The target is an antifreeze protein from Mycenaceae.

Target sequence: MALNLNYAANTYLAVTLPASSSYLQAPASLGLLHPGVAHVGQVGAMADVQLVSVPKDEWEVSEAKRAEILAAFKAVGRVDVQEPKQRAKRGGDEL

Starting nanobody, numbered sequentially like the target: QVQLQESGGGLVQAGGSLRLSCAASGNIFALYVMGWYRQAPGKEREFVAAINRGGKTNYADSVKGRFTISRDNAKNTVYLQMNSLKPEDTAVYYCASLIPSYWGQGTQVTVSS

All structures and binding effects described here are computed, and none has been measured.

## Trial 1: positions 33 and 50

What do V33I and A50Y do to the starting nanobody, our first baseline? Predicted affinity falls. The binder's V33, in CDR1, rests against target L32 and L33, while its A50, in CDR2, grazes target S29 and L32. Both replacements are larger and may crowd this patch, but the variant has no reliable pose to check.

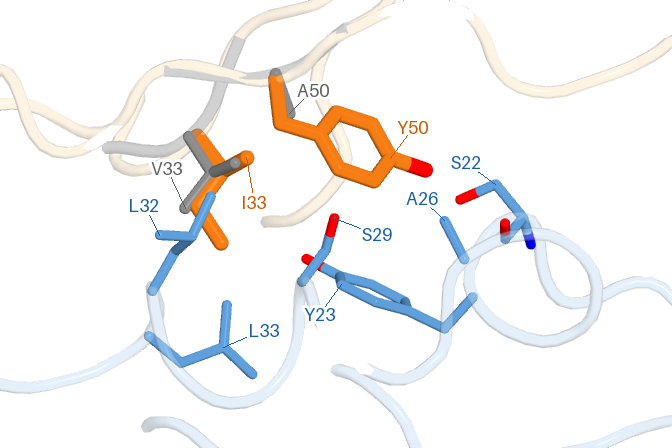
V33I and A50Y overlaid on the earlier pose near target S29, L32 and L33, with old side chains gray, new ones orange and target residues blue. Here and below, any dashes link polar atoms that lie close in one sampled model; the text follows the consensus of the predictions, so the two can differ.

## Trial 2: positions 58 and 98

How do N58M and L98F fare? They are predicted to be harmful. In the baseline, binder N58 lies against target A28 and hydrogen-bonds to target S29. L98, in CDR3, meets target Y23 through packing and a backbone hydrogen bond. Methionine lacks asparagine's amide and phenylalanine adds bulk, so either could be responsible. The new contacts are uncertain.

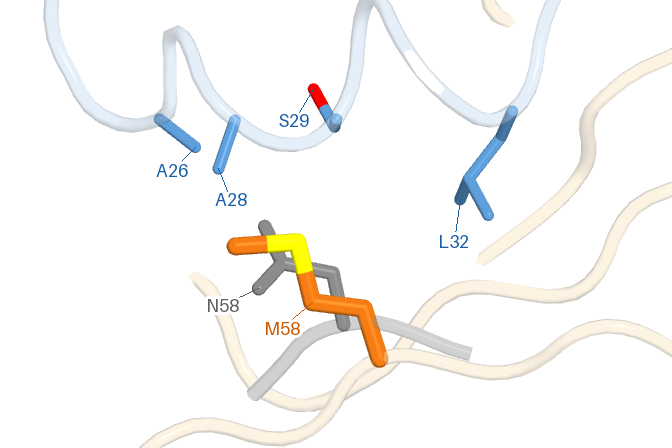
N58M beside target A28, S29 and L32.

## Trial 3: positions 52 and 98

What follows from N52F with L98E? The pair is predicted to destabilize the complex, and no dependable pose emerges. Binder N52, in CDR2, hydrogen-bonds to the backbone of target L32, which a phenylalanine side chain cannot do. Glutamate puts a charge where leucine met the ring of target Y23, another plausible cost.

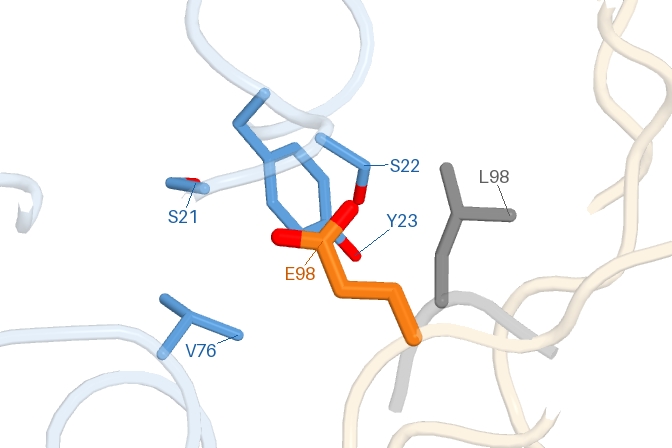
L98E overlaid on the earlier pose near target S22 and Y23.

## Trial 4: positions 32 and 52

What happens with Y32L and N52S? Predicted affinity drops. Binder Y32, in CDR1, leans on target L33, and leucine offers less surface for that job. Serine can hydrogen-bond but may be too short to reach the target L32 backbone as N52 does. With the pose unsettled, both explanations are tentative.

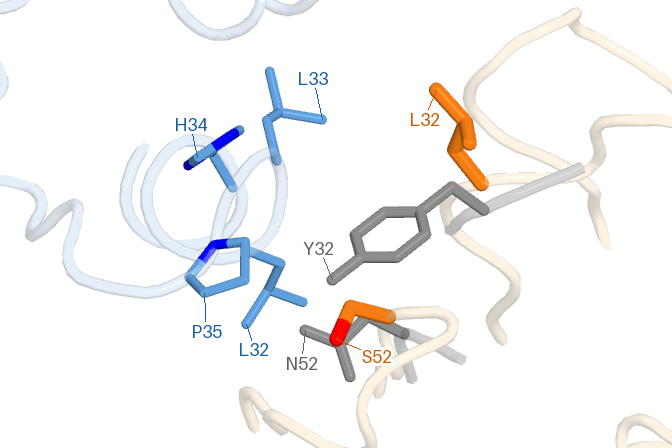
Y32L and N52S near target L32 and L33.

## Trial 5: positions 56 and 58

How do K56R and N58A compare with the baseline? The variant is inferior by the score and cannot be placed reliably. Binder K56, in CDR2, lies along target L32, and arginine keeps its charge but has a broader tip. Alanine cannot make N58's hydrogen bond to target S29, which may matter.

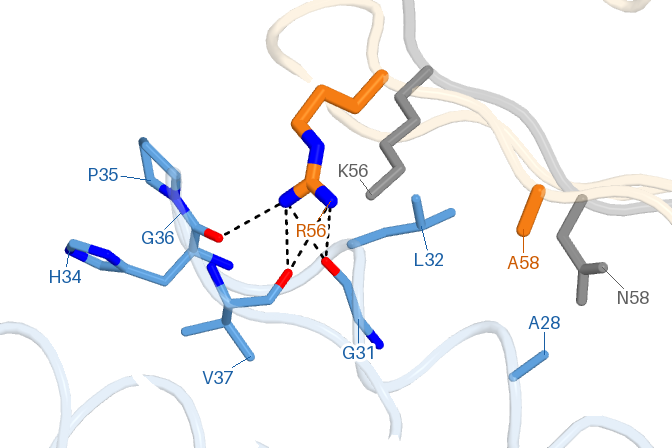
K56R and N58A near target A28, G31 and L32.

## Trial 6: positions 50 and 56

What is the effect of A50P and K56Q? Together they are predicted to be harmful. Binder A50 and K56 both border target L32. Proline may distort the strand supporting CDR2, while glutamine shortens and neutralizes the side chain at 56. The binding arrangement is too uncertain to test either idea.

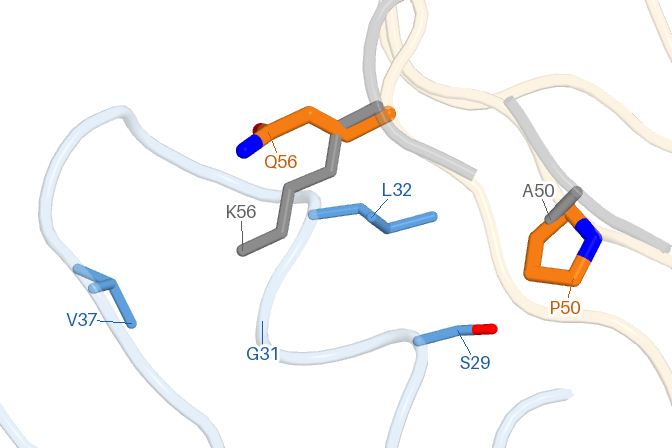
K56Q and A50P overlaid on the earlier pose near target S29, G31 and L32.

## Trial 7: positions 33 and 58

Where do V33T and N58Y lead? Predicted affinity falls, with no trustworthy pose. Threonine resembles valine in shape but brings a hydroxyl to the oily target pair L32 and L33. Tyrosine is much longer than asparagine and may be unable to keep the hydrogen bond to target S29.

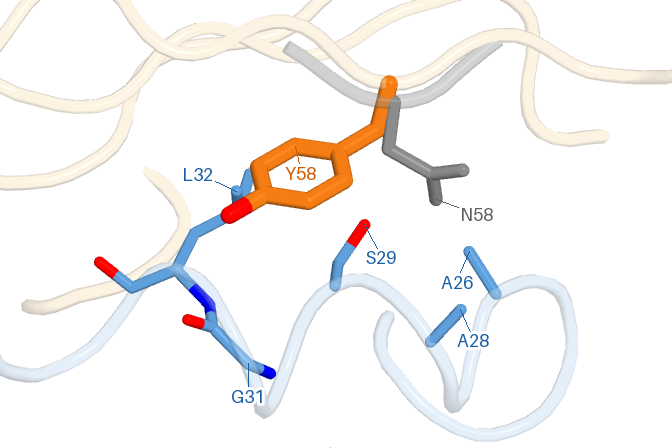
N58Y overlaid on the earlier pose near target A28 and S29.

## Trial 8: positions 33 and 52

What about V33I paired with N52L? This is predicted to destabilize the complex, leaving the new contacts unresolved. Isoleucine adds a carbon against target L32 and L33. Leucine is close to asparagine in size but cannot bond to the target L32 backbone through its side chain. V33I has still not been tested alone.

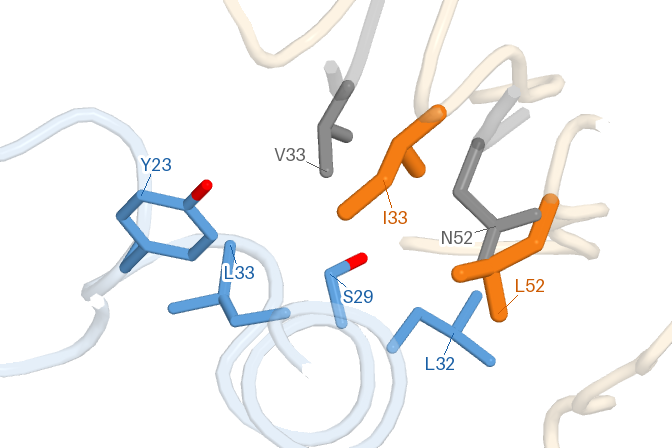
V33I and N52L beside target L32 and L33.

## Trial 9: positions 29 and 99

What do F29S and I99G do? Predicted affinity rises sharply, and this variant becomes the baseline. Binder position 29, in CDR1, has no consistent target contact before or after. In CDR3, I99 was nestled against target L33, A72 and V76, whereas glycine only brushes Y23 and V76.

The contacts do not explain the gain. Glycine may free the loop, or serine may alter how CDR1 sits, but this trial cannot separate them.

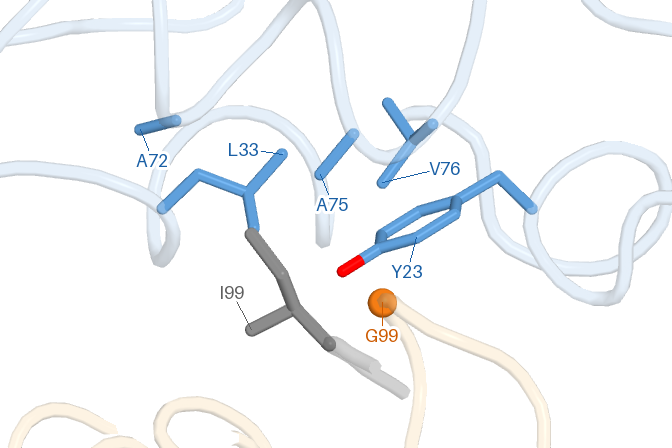
I99G near target Y23, L33, A72 and V76.

## Trial 10: positions 58 and 99

How does the baseline respond to N58E and G99I? The combination is predicted to be very harmful and yields no credible pose. Isoleucine returns where glycine lightly touched target Y23 and V76. Glutamate is longer than asparagine and negatively charged, so it may disturb the hydrogen bond from binder position 58 to target S29.

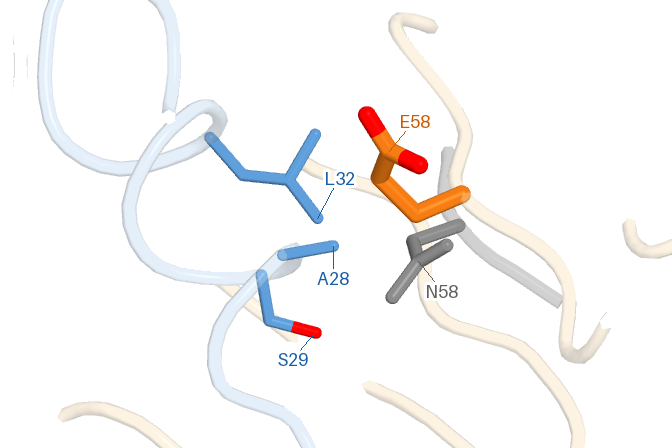
N58E near target A28, S29 and L32.

## Trial 11: positions 99 and 100

What happens when G99I comes with P100I? The variant is superior by the score, and both changes are carried forward. Binder I99 lightly touches target L33 and A75 as well as the Y23 and V76 that glycine reached. Position 100 makes no lasting contact as either residue.

Elsewhere, binder N58 settles against target A28, and L98 and S101 gain backbone hydrogen bonds with target S22. Removing proline's rigid ring may let CDR3 rearrange. Isoleucine at 99 is evidently acceptable here, which casts suspicion on N58E in trial 10.

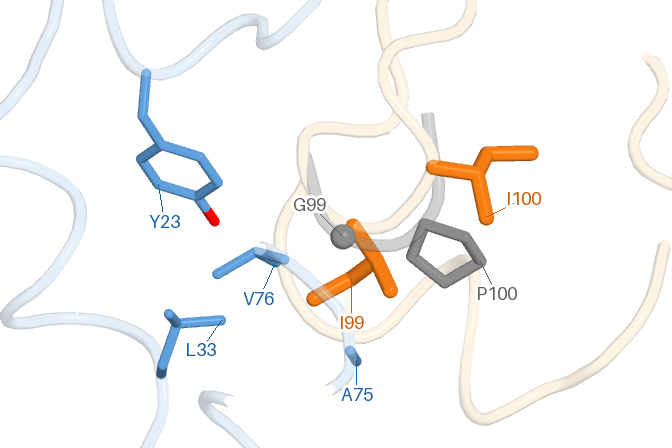
G99I and P100I near target Y23, L33, A75 and V76.

## Trial 12: positions 33 and 52

What comes of V33F and N52S? Predicted affinity falls steeply, and the pose becomes unreliable. Binder V33 fits against target L32 and L33, where a phenyl ring may lack room. N52 now rests on target L32 as well as bonding to its backbone, and the shorter serine could weaken both interactions.

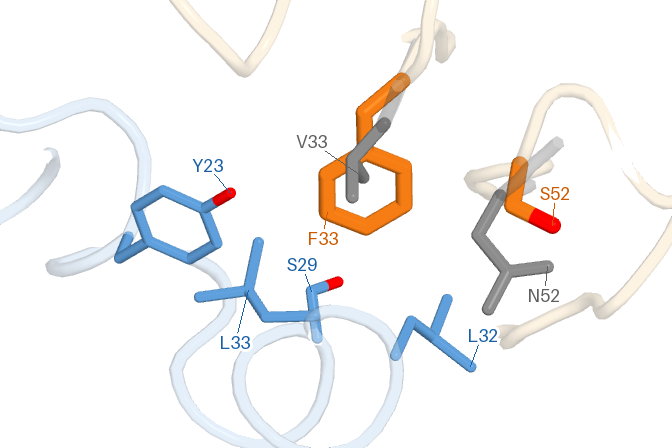
V33F and N52S near target L32 and L33.

## Trial 13: positions 51 and 101

How do I51V and S101A fare? They are predicted to stabilize the complex and join the baseline. Binder position 51, in CDR2, skims target L32 as either residue. In CDR3, S101 hydrogen-bonded to target S22, including its backbone, while alanine instead tucks against target S21.

Binder L98 loses its backbone bond to target Y23 but gains packing against S22, and I99 sits more firmly on target L33 and V76. Closer packing may outweigh the lost bonds, though neither change can be credited alone.

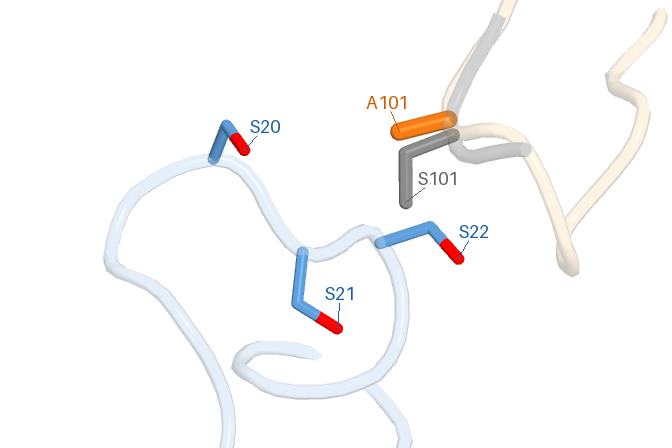
S101A beside target S20, S21 and S22.

## Trial 14: positions 58 and 99

What do N58T and I99Y bring? The variant is far inferior by the score. Threonine keeps the contact with target A28 and the hydrogen bond to target S29, and adds target L32. Tyrosine keeps target L33 and V76 and adds A75. However, binder A101 loses its hold on target S21. The larger ring may displace CDR3, but the contacts hardly account for so large a drop.

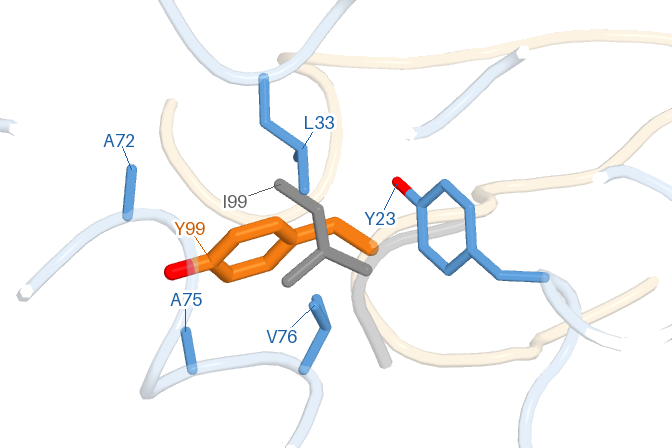
I99Y near target L33, A75 and V76.

## Trial 15: positions 51 and 98

What is the result of V51I with L98Y? The pair is predicted to destabilize the complex severely. Restored I51 grazes target L32 just as valine does. Y98 still lies against target Y23, but loses its packing with S22, and its backbone bond moves from S22 to Y23. Binder I99 loses its snug fit with target L33 and V76, and A101 with target S21. The bulkier side chain at 98 may be shifting the whole loop.

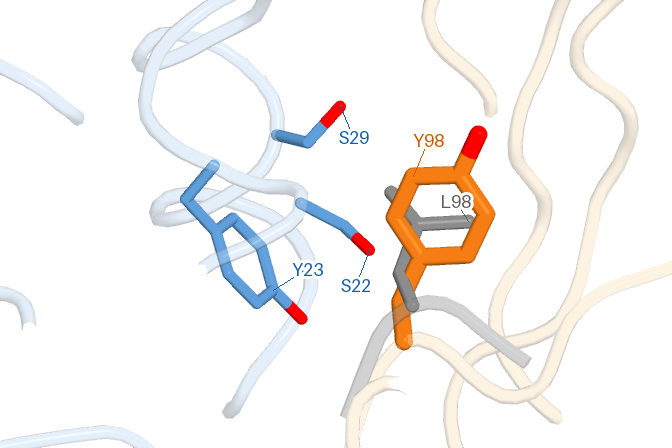
L98Y near target S22 and Y23.

## Trial 16: positions 50 and 99

How do A50V and I99L compare with the baseline? Predicted affinity falls sharply. Valine presses on target L32, which alanine only grazed, but binder V33 loses its packing there. Leucine trades isoleucine's firm fit on target L33 and V76 for glancing contacts with those two and Y23, A72 and A75.

Binder L98 also loses its bond and packing with target S22, while framework F47 gains a backbone bond to target Q25. Extra bulk at 50 or different branching at 99 may have shifted the binder.

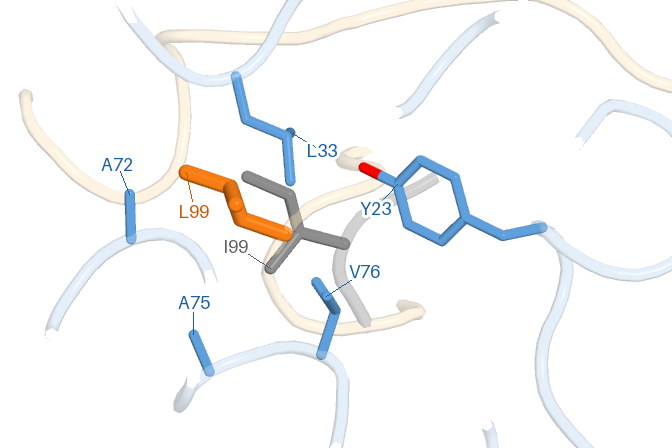
I99L near target Y23, L33, A72, A75 and V76.

## What the predictions favor

The best design is the baseline from trial 13, carrying F29S, I51V, P100I and S101A. It is far superior to the start by the score, and its interface is predicted with confidence.

Final nanobody: QVQLQESGGGLVQAGGSLRLSCAASGNISALYVMGWYRQAPGKEREFVAAVNRGGKTNYADSVKGRFTISRDNAKNTVYLQMNSLKPEDTAVYYCASLIIAYWGQGTQVTVSS

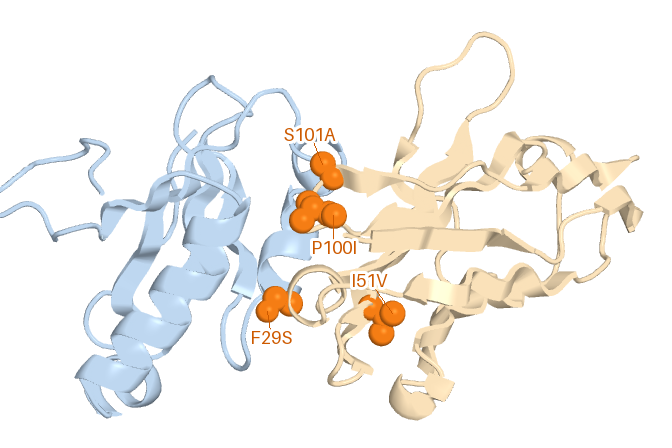
The final complex, with the target pale blue, the binder pale orange and side chains that differ from the start as orange spheres.

The predictions favor hydrophobic cover for the target's helical L32 and L33: aromatic Y32, compact V33 and branched I99, which also reaches target V76, with a small A50 leaving room. Polar CDR2 side chains surround this patch. N52 bonds to the backbone of target L32, K56 to those of target G31 and V37, and N58 to target S29.

On the target's S21 to A26 stretch, the favored design sets L98 against S22 and Y23, and small A101 against S21. The binder's framework contributes too: Y37 bonds to the backbone of target S22, W103 rests on that serine, and F47 covers target Q25 and A26. Serine at binder position 29, valine at 51 and isoleucine at 100 accompany predicted gains despite little or no direct contact.

The predictions disfavor added bulk at binder positions 33, 50 and 98, tyrosine or leucine at 99, and the replacements tried for Y32, N52, K56 and N58. Every trial pairs two changes, so these cautions apply most firmly to the combinations tested.